# Mutating a nanobody against ribosomal silencing factor RsfS

A tryptophan on a β-strand is the most distinctive residue of the site discussed here, on the bacterial ribosomal silencing factor RsfS. The binder was a 120-residue nanobody (VHH). All structures and binding effects below were computed, and none were measured.

Target sequence: MMELDRIVELIIEKKGFDIVIIELKGITSIADYFILASGWTTEHLIAIAENIEKEFEPFREDGRGSKWLSLDYVDIIVHLFTKEAREFYDLEGFWIKAPQKKILLEV

Starting nanobody: DVQLVESGGGLVQAGGSLGLSCAASGTKFKDNIRGWYRQAPGKQREMVATSPIPSIANYADSAKGRFTISRDNAKNTVYLQMNSLKPEDTAVYYCNYRALDDDDTTYDYWGQGTQVTVSS

A model of the two together, with the target as the first chain:
Amino acid sequence: MMELDRIVELIIEKKGFDIVIIELKGITSIADYFILASGWTTEHLIAIAENIEKEFEPFREDGRGSKWLSLDYVDIIVHLFTKEAREFYDLEGFWIKAPQKKILLEV
Amino acid sequence: DVQLVESGGGLVQAGGSLGLSCAASGTKFKDNIRGWYRQAPGKQREMVATSPIPSIANYADSAKGRFTISRDNAKNTVYLQMNSLKPEDTAVYYCNYRALDDDDTTYDYWGQGTQVTVSS
């Protein structure tokens, strides 16, 4: 199973929502993929991040306790936002020219 | 109360370089986007560069390849390094600090501006 798919599963497991994958390979050298997801509160973002960290140790973590928490896995960067911060920072708009895939959640 | 103070403006010859800085004072929110804007006489204020986080920058086409925005969160400061300056870069340069508070209200703060004059 790709790391990308497993990380998405771990986000869903802790009820992360609005999951979007941005493919950046050939567009920037920052990473190959961004995984964006939302939570309701900063504590919810921490719960999601900790679930991922049980299986994948990040090279770098930024923003624990803030409205934007990131986990840097070098080729993949996971960006966790509260809903309002998601709109405020608008990474999806910044990378509008890159392919973006919304992950559809089962009921 | 938040205040933004620009410095580093002045007179410089075409082809030269100038570094601007902008220090914020007062209570700071963790979530903020910093930017530089400029206004030439008789023209609208225009974006030059923005930085939502230290690793991400957006530039106007006129600034790409010549200007570099950076930020230091610990010092509450944003910088604009301007190289290969042209007379067309002559303007008042303003720093901008857009913040998202704990109640998800957006605030927009502006400095008083610093004059940059590029002579031919």

Numbering runs sequentially along each chain and follows no antibody scheme. A script chose the mutations, all in the binder, and each mutant was built on and compared with the incumbent, the best design so far. The first incumbent was the starting nanobody, which could not be placed reliably on RsfS.

## D101P+D104Q

The predicted interface for D101P+D104Q was likely worse than the incumbent's. The pair removed two negative charges from CDR3, and the proline restricted the loop's backbone. Neither design had a dependable pose, so contacts could not explain the drop, and the starting sequence stayed.

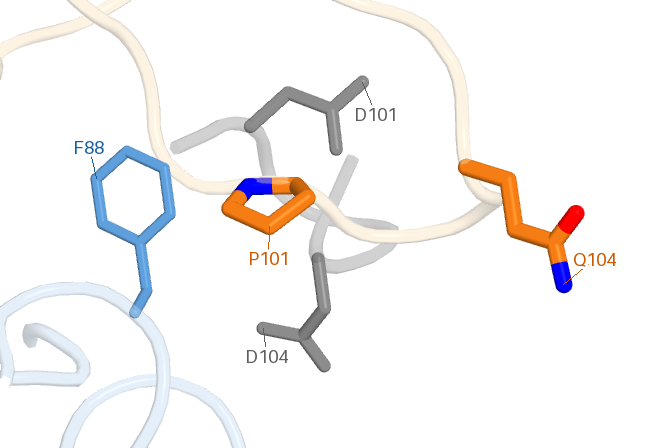
D101P and D104Q near target F88, with the old binder laid onto the new pose, old side chains in gray, new ones in orange and target residues in blue. Here and below, any dashes link polar atoms that lie close in one sampled model; the discussion ignores those that don't recur across predictions.

## L100A+D103E

L100A+D103E seemed to hurt predicted binding and was dropped. In CDR3, alanine took away most of a hydrophobic side chain, while glutamate kept the negative charge and extended its reach. The binding mode remained unsettled, so neither change could be tied to a contact.

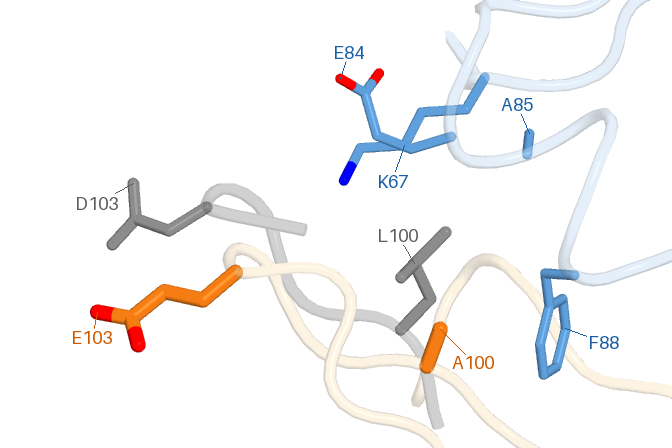
L100A and D103E with target K67, E84, A85 and F88.

## P52D+L100V

With P52D+L100V, computed binding moved downward, and the incumbent held. A rigid CDR2 proline became a charged, more flexible aspartate, and the CDR3 leucine became a shorter, β-branched valine. There was no trustworthy geometry from which to read a cause.

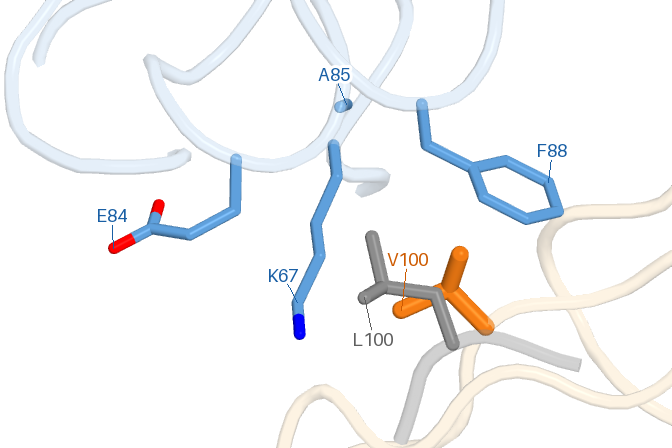
L100V with target K67, E84, A85 and F88.

## I56F+L100R

For modelled binding, I56F+L100R was harmful, and neither mutation was kept. CDR2 position 56 stayed hydrophobic but gained a ring, while CDR3 position 100 turned positive. The placement was again uncertain, and either mutation could have been responsible.

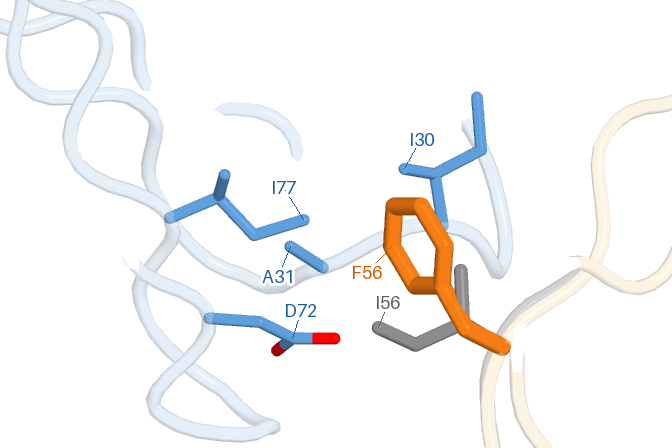
I56F with target I30, A31, D72 and I77, the old binder laid onto the new pose.

## D31A+L100P

With the binder carrying D31A+L100P, its affinity was predicted to fall. Alanine removed a carboxylate from CDR1, and proline removed a backbone hydrogen-bond donor from CDR3. Without a credible complex, the cost of each was unknown. The mutant was discarded.

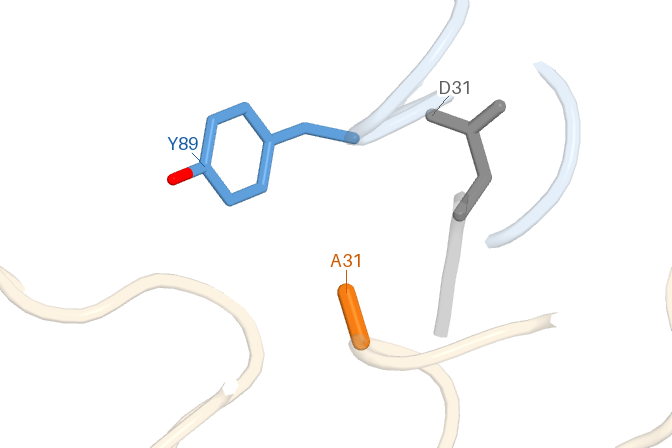
D31A with target Y89, the old binder superimposed on the new pose.

## I53F+R98D

Given I53F+R98D, binding was expected to be diminished. The mutant enlarged a hydrophobic CDR2 residue and reversed a charge near the base of CDR3. It found no well-defined position on RsfS, and the starting design remained the incumbent.

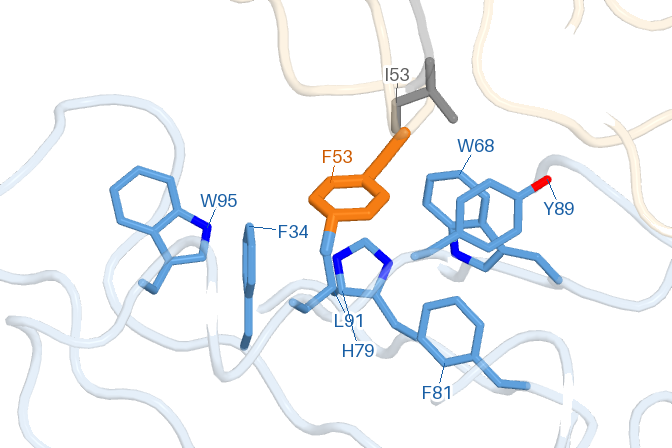
I53F with target F34, W68, H79, F81, Y89, L91 and W95.

## I33F+D103Q

The modelled interface for I33F+D103Q was probably poorer than the incumbent's, so the pair was set aside. Phenylalanine added bulk to CDR1, and glutamine replaced a CDR3 acid with a neutral amide. The contacts were too uncertain to supply a reason.

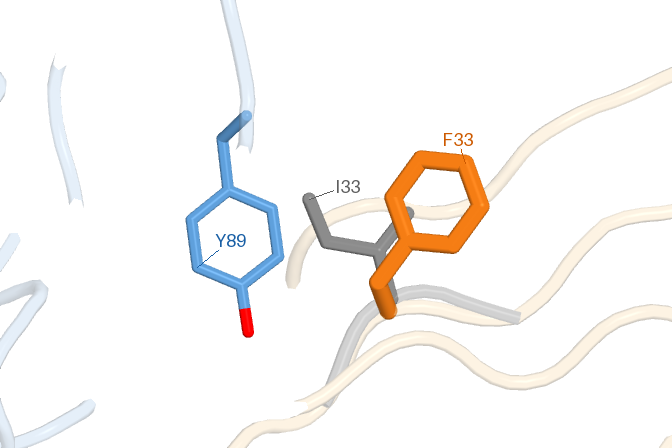
I33F with target Y89, the old binder overlaid on the new pose.

## D104Y+T106V

D104Y+T106V appeared to weaken computed binding and was not carried forward. Both mutations made CDR3 less polar, trading an acid for an aromatic ring and a hydroxyl for a methyl group. The added hydrophobic surface did not settle the nanobody into a pose.

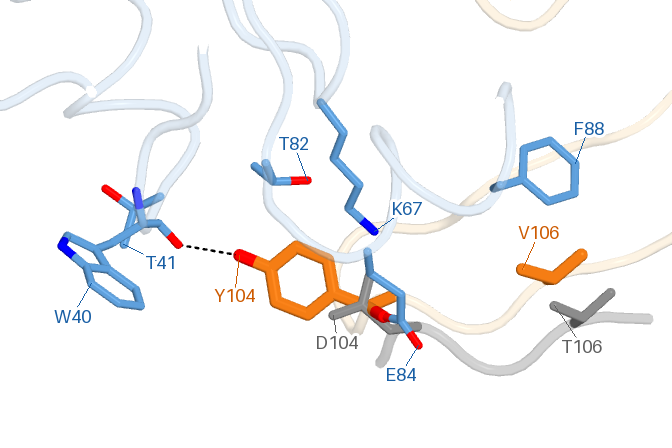
D104Y and T106V with target W40, T41, K67, T82, E84 and F88.

## D102P+D104Y

For D102P+D104Y, the predicted direction of binding was downward, again with no usable pose. The same CDR3 tyrosine came this time with a loop-stiffening proline. Losing with two different partners cast suspicion on D104Y, although it was not tested alone. The incumbent was unchanged.

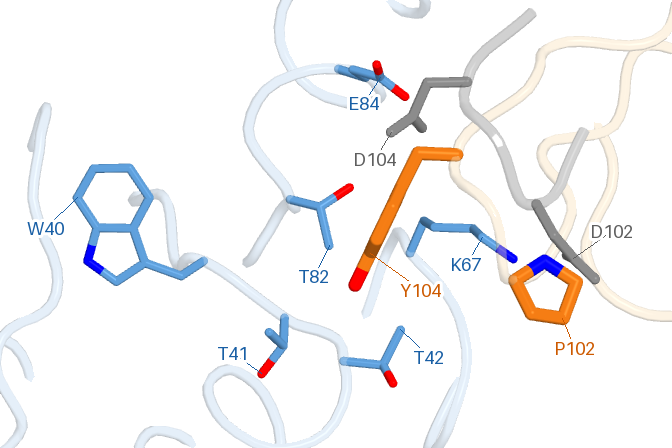
D102P and D104Y with target W40, T41, T42, K67, T82 and E84.

## D102S+D104S

D102S+D104S was detrimental to predicted binding and was rejected. Small, polar serines replaced the same two CDR3 aspartates, so bulk and stiffness seemed unlikely to be the whole story at these positions. The aspartates themselves may have mattered, but the pose was too doubtful to show how.

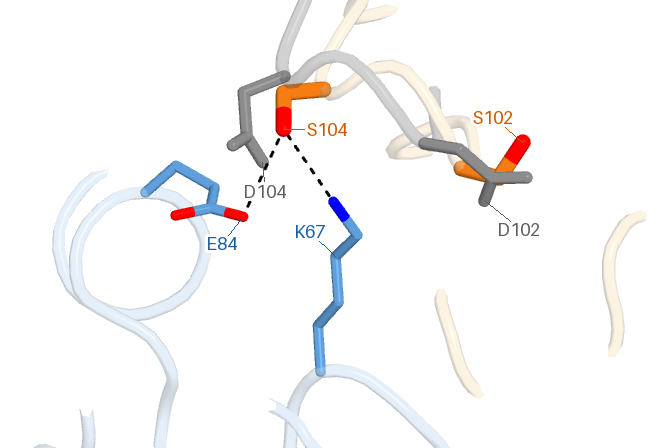
D102S and D104S with target K67 and E84.

## S55F+N58R

With S55F+N58R in the binder, affinity was predicted to rise, and this mutant became the incumbent. The original CDR2 serine and asparagine had no contacts that could be trusted, but now there was a pose to interpret. Binder F55 packed against target I30, in a loop, and binder R58 lay against target F94, in a helix.

A phenyl ring offers an isoleucine far more nonpolar surface than serine does. Arginine, despite its charge, can rest its long chain or flat guanidinium group on an aromatic ring. Both contacts plausibly helped anchor CDR2, but the mutations came together and the credit could not be divided.

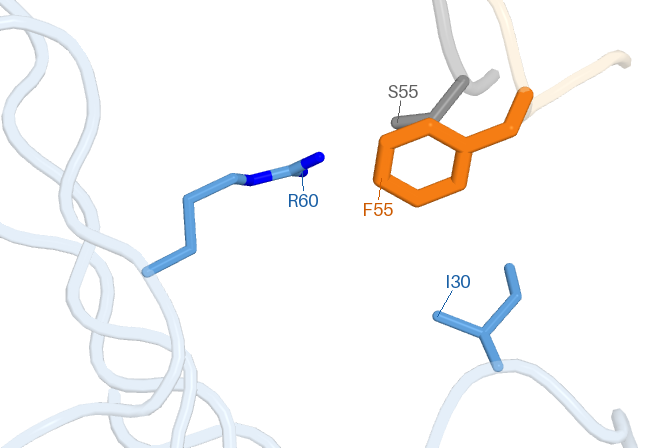
S55F with target I30 and R60.

## A57L+D104E

Given A57L+D104E, expected binding was greatly diminished. In the incumbent, CDR2 residue A57 only grazed target F94. CDR3 residue D104 formed a salt bridge with target K67 while resting against the similarly charged target E84.

The mutant lost its reliable pose and was dropped. Leucine may have been too large beside F94, or the longer glutamate may have upset the balance between attraction to K67 and repulsion from E84. Keeping the negative charge was not enough to protect this pair.

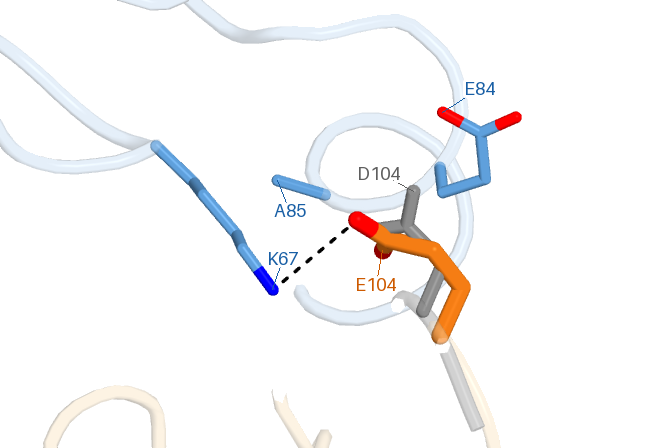
D104E with target K67, E84 and A85.

## I53Q+D104L

The computed interface for I53Q+D104L was likely much worse than the incumbent's. Binder I53, in CDR2, had leaned on target W68, the strand tryptophan, and glutamine made that position polar. Leucine at 104 could not replace the salt bridge to target K67. Either loss might explain why the mutant could no longer be placed with confidence. The S55F+N58R design stayed on.

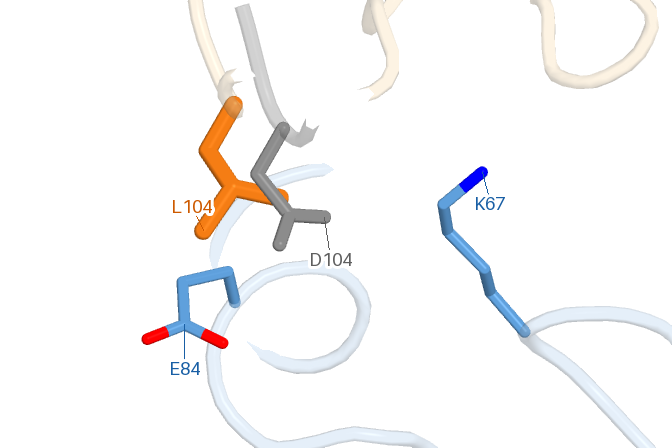
D104L with target K67 and E84.

## R34M+P54F

R34M+P54F seemed to help predicted binding a great deal, and both mutations joined S55F+N58R in the new incumbent. Binder position 34, in CDR1, made no consistent target contact as either arginine or methionine. P54 in CDR2 had made none either, but F54 packed against target D62, G63 and W68.

The neighbors shifted too. Binder I53 gave up its contact with W68, while binder F55 gained contacts with target F34, W68 and H79. Adjacent phenylalanines thus met the tryptophan, whose broad indole suits aromatic partners, and glycine's lack of a side chain may have let F54 approach closely.

The contacts pointed to P54F as the likelier contributor, perhaps also because removing proline freed the loop. No mutant isolated it, however, and an indirect effect of R34M remained possible.

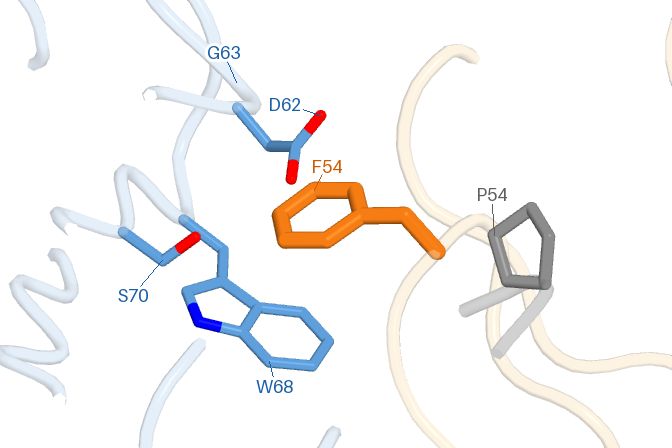
P54F with target D62, G63, W68 and S70, the old binder laid onto the new pose.

## A99V+D104T

A99V+D104T sent modelled binding sharply downward and was not kept. CDR3 position 99 only brushed target F88, whether as alanine or valine. T104 still touched target E84 and no longer put a like charge beside it, but its salt bridge to target K67 was gone.

Binder D102 gained a salt bridge to K67 while losing its backbone hydrogen bond to that residue. Binder T106 picked up target F88, and binder F55 lost target I30. The replacement contacts apparently did not compensate, which suggested that the arrangement of the loops mattered more than simply having an acid near the lysine.

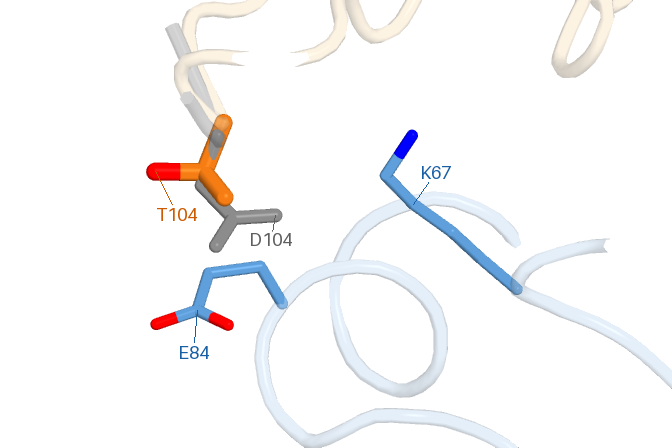
D104T with target K67 and E84.

## R58K+L100K

For predicted binding, R58K+L100K was very harmful, and the incumbent stood. Binder R58 in CDR2 had rested on target F94, and L100 in CDR3 on the helical target residues A85 and F88. The mutant had no convincing pose.

Lysine kept the charge at 58 but lacked arginine's flat end, and at 100 it brought a charge to a nonpolar patch. Mutants carrying alanine, valine, arginine or proline at 100 had also lost. That fitted a preference for leucine's size and hydrophobicity, though each came with a second mutation.

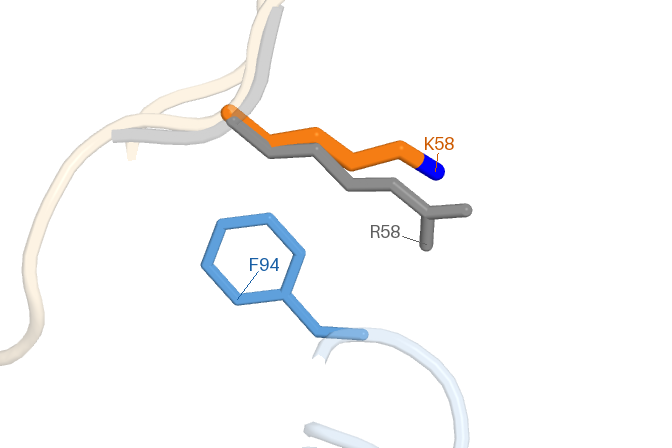
R58K with target F94, the mutant laid onto the earlier design's pose.

## The resulting design: R34M+P54F+S55F+N58R

The best design overall carried these four mutations and was predicted to bind far better than the start. Confidence in its modelled interface was moderate, and whether it really binds is unknown.

Final sequence: DVQLVESGGGLVQAGGSLGLSCAASGTKFKDNIMGWYRQAPGKQREMVATSPIFFIARYADSAKGRFTISRDNAKNTVYLQMNSLKPEDTAVYYCNYRALDDDDTTYDYWGQGTQVTVSS

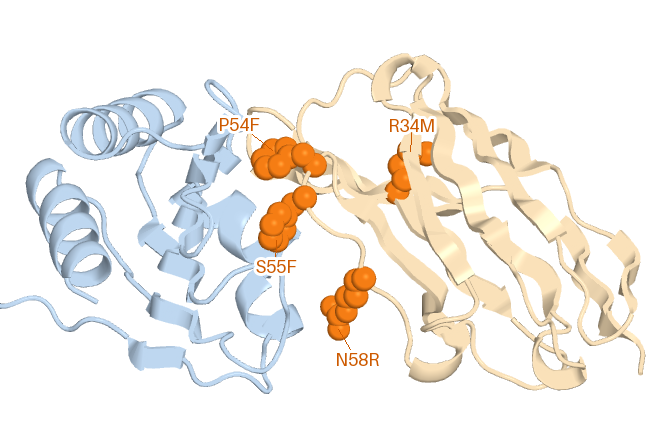
The whole final complex, with the target in pale blue, the binder in pale orange and the side chains that differ from the start as orange spheres.

## What RsfS wants from a binder

The predictions favored a hydrophobic, aromatic CDR2 around target W68. Binder F54 covered target D62, G63 and W68, and binder F55 reached target I30, F34, W68, I77 and H79. Alongside them, binder P52 met target W68 and Y89, the aliphatic I56 met target I30, F94 and W95, and the long R58 lay on target F94.

Against the target's helical A85, F88 and Y89, the favored design kept its original residues. Binder I33 and L100 supplied aliphatic packing, R98 rested on target F88, and D31 and N32 hydrogen-bonded to target Y89, the latter through a backbone bond. Target K67 took polar partners: backbone hydrogen bonds with binder D101 and D102, and a salt bridge with the short acid D104.

The predictions disfavored every mutant that replaced binder L100 or D104, even with glutamate at 104. Aromatic rings were no general remedy either, since mutants adding them at 33, 53, 56 or 104 of the starting design all lost. Because mutations always came in pairs, these preferences are inferences. On balance, the predictions favored rings at 54 and 55, arginine at 58, leucine at 100 and aspartate at 104, with the rest of CDR3 left intact.